User: The target is tail completion protein gp17 from unclassified Massilia: MSVHVSVQAAVGALASGRVFPLVADEDTVVPYVVFQVVGGDPMSFISGDRPGKQERRVQFSVWAKTTLEAHAIAAQIETALCATAELQTEVLTIAVDAFDEVTKYRGARQDFYLFC

The starting nanobody, numbered sequentially, is: QVQLVESGGGSVQAGGSLRLSCVASGDTDSIAMYGWFRQAPGKEREGVAALYTRSGNTYYADSVKGRFTVSLDNAKNTVYLQMNSLKPEDTALYYCAAIDIYSTRISNGSPFDYWGQGTQVTVSA

Computed backbone of the complex, before any changes:
């Protein structure tokens, strides 16, 4: 099952369903969520055979009018990912502040390892 | 399903301290974050501090960093806001708020589902 499908199943309803892989649609209303695979654990391929799933580093960026509202949705994402047993979620970072220079939106960014 | 009741507001001179309390009742196990907001007359409501219930991590608005501390007593389901070195600019109605891990609604740009009625803080020069 792809990263997109697994992430959408776990958190896709949050932010009024505005959860996008890689980039949001142009003019998307805040708040919204963007997620992106930013790495994985190459040691997952010890035998040279790929399992059906692997550990992936996934970065979530929440965008909102205010930073505290971005962190509120980041808290929902963290909780929902950790509650989804099949993902075997590891929280890699705290949620950190972000700022989009183009839109001027405030954000919260957090990385996880997900087994998907 | 969650009720929030604030207390501890009052009047204090600049440089003083107050501690606000917010007692949460009902289905509190589903709360992902507690937040403190404030609204001064003629101004928009602003977020002041927040606490992630899973990790215990905290967030503070720049205007209150180093002066305010948010904490949670899980045994009492009570969220505190310790406010030190108070300034007249901190005068506002302070609200406790909470967001449910299951909520998908965004209302008026806010993801917070539950709100208290507020407690007044007044800081005189």
């Amino acid at each position: 099952m792809s990263v997109h499908v697994s992430v959408q199943a776990a958190v896709g309803a949050l932010a009024s369903g505005r959860v996008f892989p890689l980039v949001a649609d142009e003019d998307t209303v805040v708040p919204y969520v963007v997620f992106q695979v930013v790495g994985g654990d190459p040691m997952s391929f010890i035998s040279g055979d790929r399992p059906g799933k692997q550990e992936r580093r996934v970065q979530f960026s929440v965008w909102a009018k205010t930073t505290l509202e971005a962190h509120a949705i980041a808290a929902q994402i963290e909780t929902a990912l950790c509650a989804t047993a099949e993902l075997q979620t590891e929280v890699l970072t705290i949620a950190v502040d972000a700022f989009d220079e183009v839109t001027k939106y405030r954000g919260a960014r957090q990385d996880f390892y997900l087994f998907c | 399903q969650v009720q929030l009741v604030e207390s501890g507001g009052g009047s204090v001179q600049a440089g003083g301290s107050l501690r606000l309390s917010c007692v949460a009742s009902g289905d509190t196990d589903s709360i992902a974050m507690y937040g403190w907001f404030r609204q001064a007359p003629g101004k928009e409501r602003e977020g002041v501090a927040a606490l992630y219930t899973r990790s215990g991590n905290t967030y503070y608005a720049d205007s209150v960093k180093g002066r305010f501390t948010v904490s949670l007593d899980n045994a009492k389901n009570t969220v505190y806001l310790q406010m030190n070195s108070l300034k007249p600019e901190d005068t506002a109605l302070y609200y406790c708020a909470a967001i449910d891990i299951y909520s998908t609604r965004i209302s008026n740009g806010s993801p917070f589902d539950y709100w208290g009625q507020g407690t007044q803080v007044t800081v005189s020069a």

All structures and binding effects here are computed predictions, not experimental measurements.

What happens on mutating nanobody isoleucines 101 and 106 to tyrosine?

Model: In CDR3, Ile101 rests on target Thr79, and Ile106 on target Ala15 and Pro31. The pair is predicted to impair binding severely. No reliable pose emerges, and neither mutation can be blamed individually. The starting design remains the template.

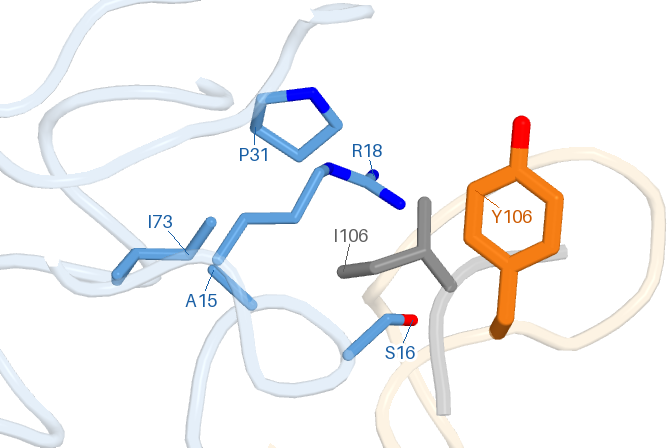
Isoleucine 106 (gray) to tyrosine (orange), overlaid on the template's pose, with target Ala15, Ser16 and Pro31 in blue. Here and below, any dashes link polar atoms that lie close in one sampled model; the discussion ignores those that don't recur across predictions.

User: What about alanine 32 to methionine with tyrosine 52 to tryptophan?

Model: Ala32 in CDR1 touches target Ala75 and Gln76. Tyr52 in CDR2 contacts target Ala75 and hydrogen-bonds to the side chain and backbone of His71. This variant is expected to reduce affinity greatly. It cannot be placed confidently, perhaps because one or both larger side chains crowd the target helix.

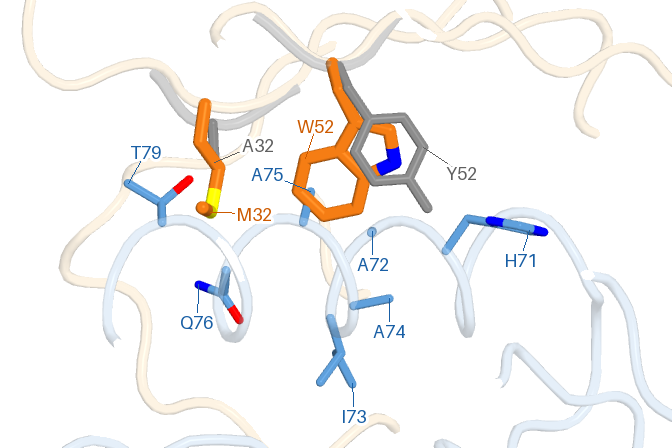
Alanine 32 to methionine and tyrosine 52 to tryptophan, overlaid near target His71, Ala75 and Gln76.

User: And isoleucine 106 to tyrosine alone?

Model: Replacing this contact with target Ala15 and Pro31 is predicted to be very damaging. In this template the mutation suffices to unsettle the modelled complex, leaving no dependable contacts to explain why.

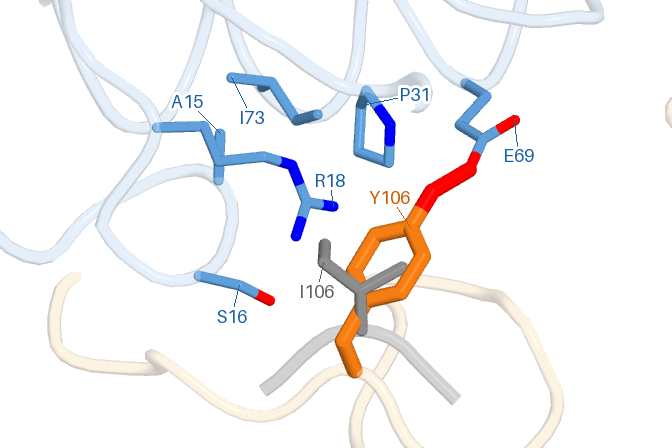
Isoleucine 106 to tyrosine, with target Ala15, Pro31 and Glu69.

User: How does tyrosine 59 to leucine fare?

Model: Tyr59 in CDR2 lies against target Thr67, Leu68 and His71. The mutation is predicted to boost binding greatly, and this variant becomes the template. Leucine keeps only the His71 contact, so a compact hydrophobic side chain may fit more comfortably than the ring, despite touching less.

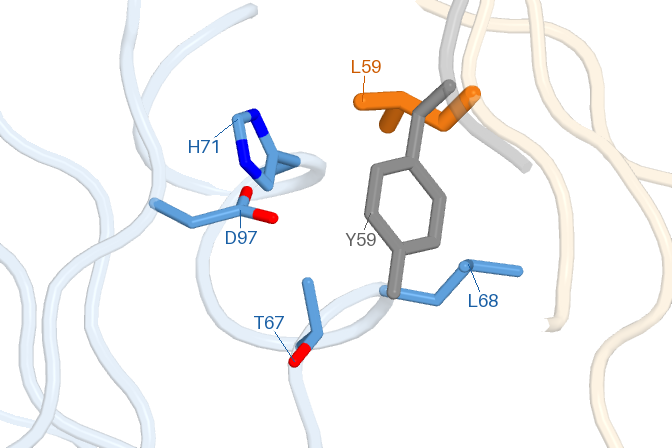
Tyrosine 59 to leucine, with target Thr67, Leu68 and His71.

User: What does isoleucine 106 to tyrosine do on this template?

Model: Here Ile106 touches target Pro31. The mutation is predicted to be tolerated without benefit, so the template stays. Tyrosine contacts target Pro31 and Ile73 and hydrogen-bonds to Glu69. Nanobody Arg54 and Asp62 gain salt bridges to target Glu78 and Arg106, respectively, while some packing elsewhere disappears. The mutation's effect apparently depends on the surrounding sequence.

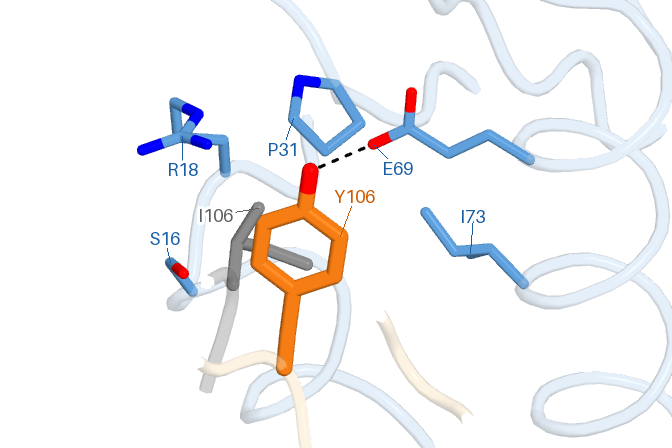
Isoleucine 106 to tyrosine, with target Pro31, Glu69 and Ile73.

User: And tyrosine 52 to glutamine?

Model: Tyr52 packs against target His71 and Ala75, hydrogen-bonding to the former. The variant underperforms in silico. Glutamine keeps Ala75 and hydrogen-bonds to target Glu78, which also pairs with nanobody Arg54. These polar gains seemingly cannot replace the ring's contact with His71.

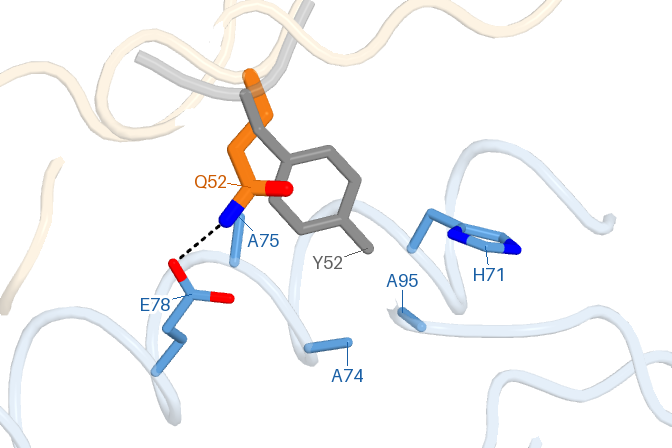
Tyrosine 52 to glutamine, with target His71, Ala75 and Glu78.

User: What about glycine 109 to aspartate?

Model: Gly109 in CDR3 only grazes target Glu69. Predicted binding is essentially unchanged, and the template keeps glycine. Aspartate likewise hardly reaches Glu69, which may explain the indifference. Nanobody Tyr52 loses its hydrogen bond to the target His71 backbone at no evident cost.

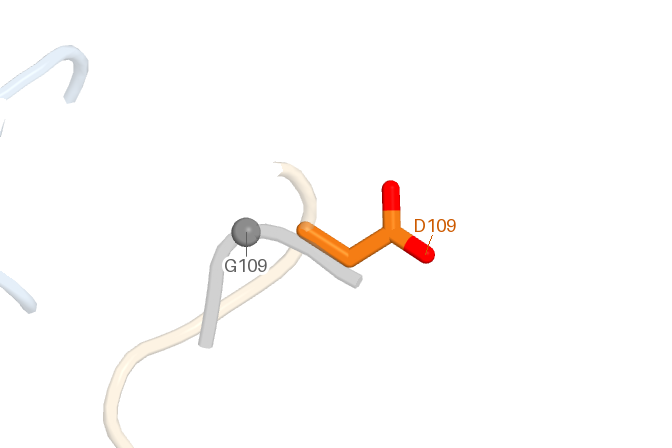
Glycine 109 to aspartate, with no target residue close enough to draw.

User: What follows from isoleucine 101 to proline?

Model: Ile101 sits against target Thr79 and Ala80. Proline is predicted to diminish binding sharply. It retains Thr79 but loses Ala80, although nanobody Arg54 gains a salt bridge to target Glu78. Its shorter reach and constrained backbone may suit this loop poorly.

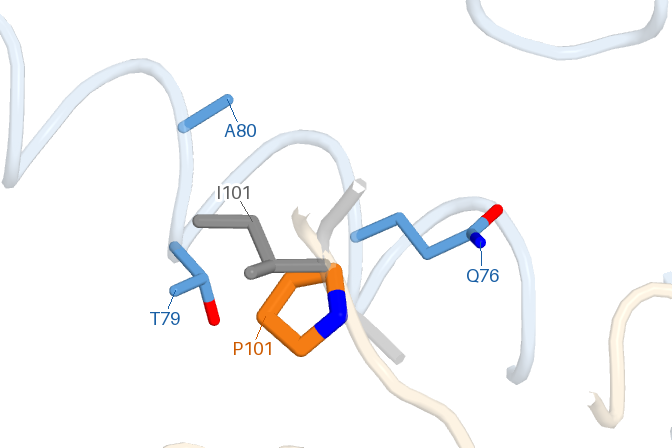
Isoleucine 101 to proline, with target Gln76, Thr79 and Ala80.

User: And isoleucine 101 to leucine?

Model: The same contacts, target Thr79 and Ala80, are at stake. Leucine is expected to reduce affinity greatly, and no convincing pose is found. Since the two residues match in size and are both hydrophobic, isoleucine's branching near the backbone probably matters.

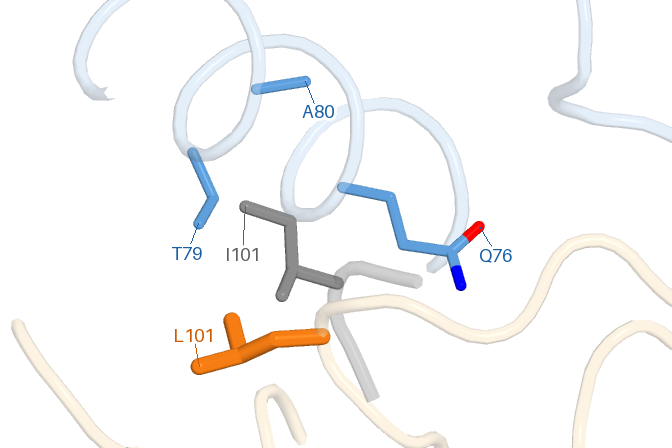
Isoleucine 101 to leucine, with target Gln76, Thr79 and Ala80.

User: How about leucine 59 to tyrosine with isoleucine 101 to arginine?

Model: Leu59 touches target His71, while Ile101 covers target Thr79 and Ala80. The combination is predicted to be highly damaging, and its placement is uncertain. It undoes a favorable mutation and puts charge at a sensitive hydrophobic position, but those effects cannot be separated.

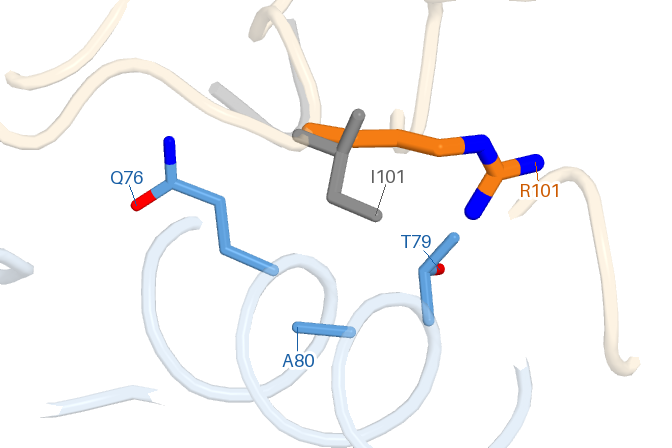
Isoleucine 101 to arginine, overlaid near target Gln76, Thr79 and Ala80.

User: What does leucine 59 to glutamate do?

Model: Exchanging the leucine beside target His71 for an acid is predicted to impair binding severely. The nanobody shifts, leaving its Glu59 near the similarly charged target Glu55. Lost hydrophobic packing and charge repulsion may both contribute.

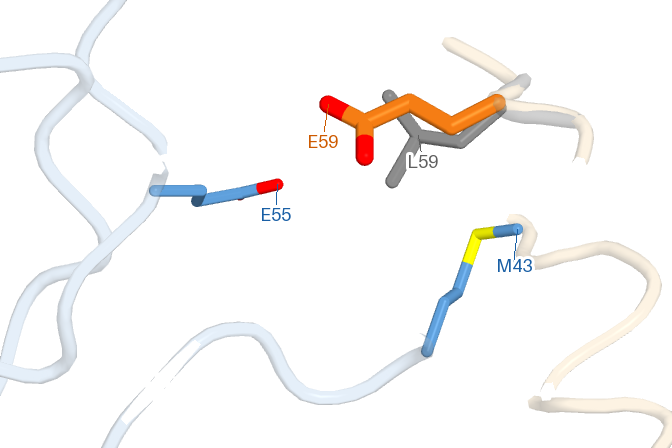
Leucine 59 to glutamate, with the template overlaid on the new pose near target Met43 and Glu55.

User: And isoleucine 99 to leucine with arginine 105 to glutamate?

Model: Both lie in CDR3, where Ile99 contacts target Ala72 and Gln76 and Arg105 has no consistent target partner. Together the mutations are predicted to improve binding, and both enter the template.

Leu99 keeps the same partners, and Glu105 just brushes target Ser16. Framework Phe37 now packs against target Glu69, framework Arg45 forms a salt bridge with it, and nanobody Ile101 reaches target Ala75. Nanobody Ala32 and Met33 lose Ala75, and Tyr52 loses its bond to the target His71 backbone. A subtle reseating may explain the gain, though neither mutation can take sole credit.

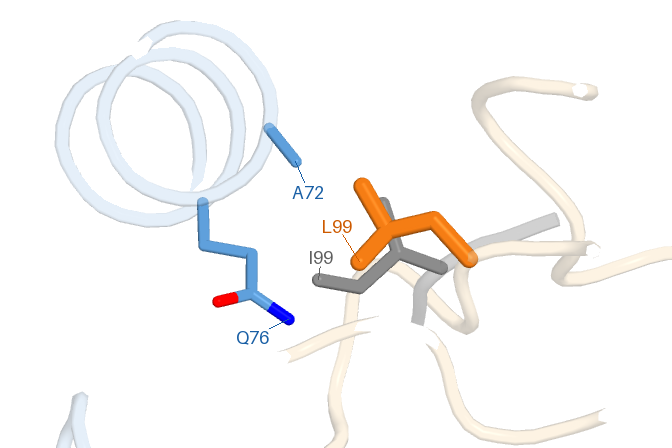
Isoleucine 99 to leucine, with target Ala72 and Gln76.

User: What about glycine 109 to valine?

Model: Gly109 now skims target Pro31 and Glu69. The variant underperforms badly in silico, with no trustworthy pose. Because aspartate is tolerated in the earlier template, valine's branching or hydrophobicity seems a likelier cause than simply adding a side chain.

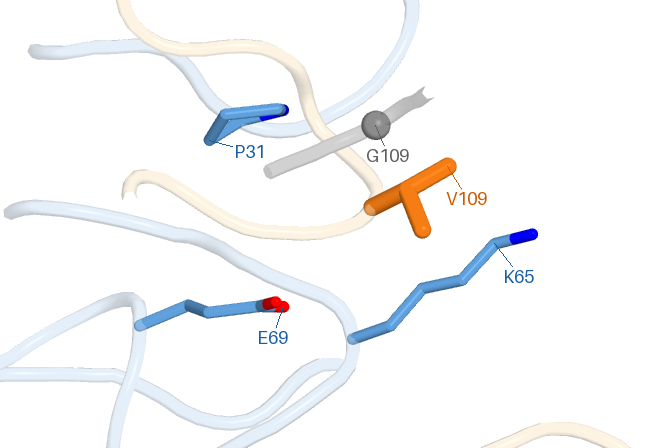
Glycine 109 to valine, overlaid near target Pro31, Lys65 and Glu69.

User: How do tyrosine 52 to phenylalanine and leucine 99 to threonine fare together?

Model: Tyr52 now only lightly contacts target His71 and Ala75, while Leu99 rests on target Ala72 and Gln76. The pair is predicted to diminish binding greatly. The nanobody docks differently, with Phe52 on target Glu90 and Tyr113, and Thr99 on target Leu92. Losing the tyrosine hydroxyl, leucine's hydrophobic bulk or both may undermine the original arrangement.

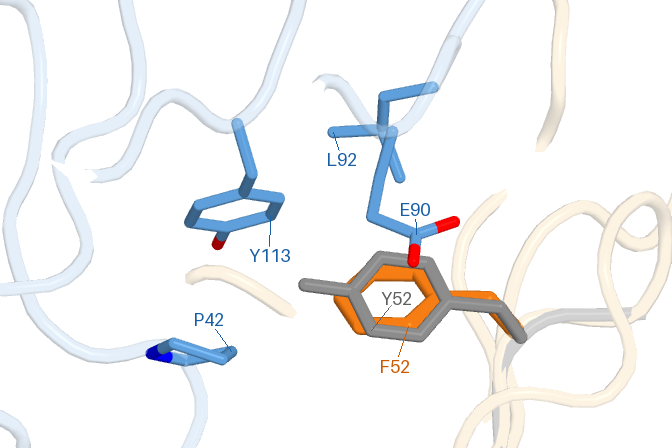
Tyrosine 52 to phenylalanine, with the template overlaid on the new pose near target Glu90, Leu92 and Tyr113.

User: And phenylalanine 112 to isoleucine?

Model: Phe112 in CDR3 lies against target Glu69 and Ala72. The mutation is expected to reduce affinity drastically. No dependable complex results, suggesting that the broad aromatic ring supplies packing that a smaller, branched side chain cannot.

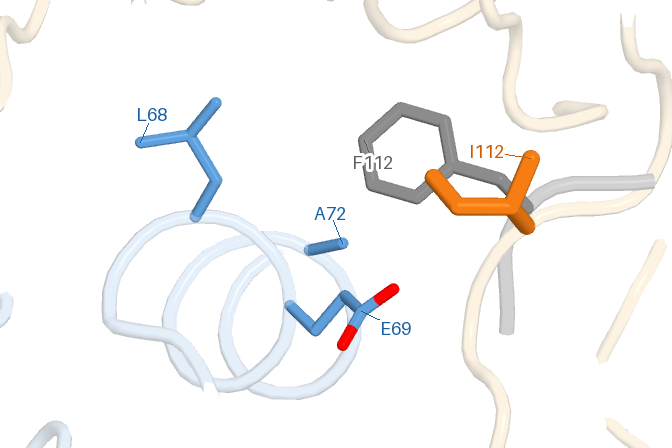
Phenylalanine 112 to isoleucine, overlaid near target Leu68, Glu69 and Ala72.

User: Which design is best overall?

Model: It combines tyrosine 59 to leucine, isoleucine 99 to leucine and arginine 105 to glutamate. It far outperforms the starting nanobody in silico, with a confidently modelled interface. Its sequence is: QVQLVESGGGSVQAGGSLRLSCVASGDTDSIAMYGWFRQAPGKEREGVAALYTRSGNTLYADSVKGRFTVSLDNAKNTVYLQMNSLKPEDTALYYCAALDIYSTEISNGSPFDYWGQGTQVTVSA

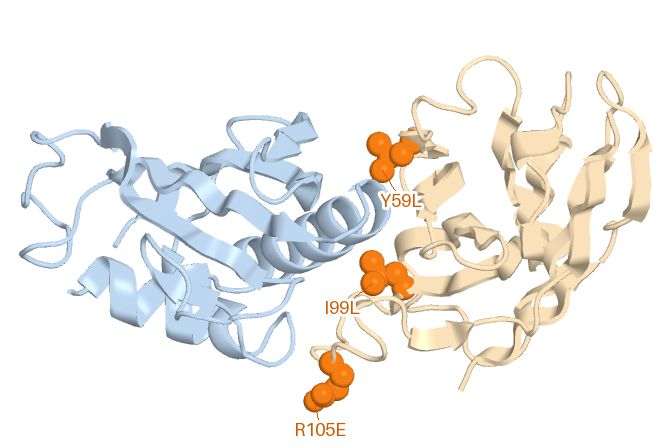
The final complex, with the target pale blue, the nanobody pale orange and the mutated side chains as orange spheres.

User: What does this target want from a binder?

Model: The predictions favor closely fitted hydrophobic side chains along the target helix from Leu68 to Thr79, supplied by nanobody Met33, Phe37, Ala50, Leu59, Leu99, Ile101, Pro111 and Phe112. Single mutations best support leucine at 59, isoleucine at 101, phenylalanine at 112 and tyrosine over glutamine at 52. Leu99 and Glu105 are supported only as a pair.

Polar contacts frame this packing. Target Glu69 pairs with nanobody Arg45 and hydrogen-bonds to Ser110, while target Gln76 bonds to the backbone of nanobody Asp100 and Ser103. Nanobody Thr104 and Ile106 hold the target loop around Ser16 through backbone hydrogen bonds and packing.

The predictions argue against glutamate or tyrosine at 59, proline or leucine at 101, valine at 109 and isoleucine at 112, and tyrosine at 106 is neutral at best. They favor matching the target's shape over simply adding contacts.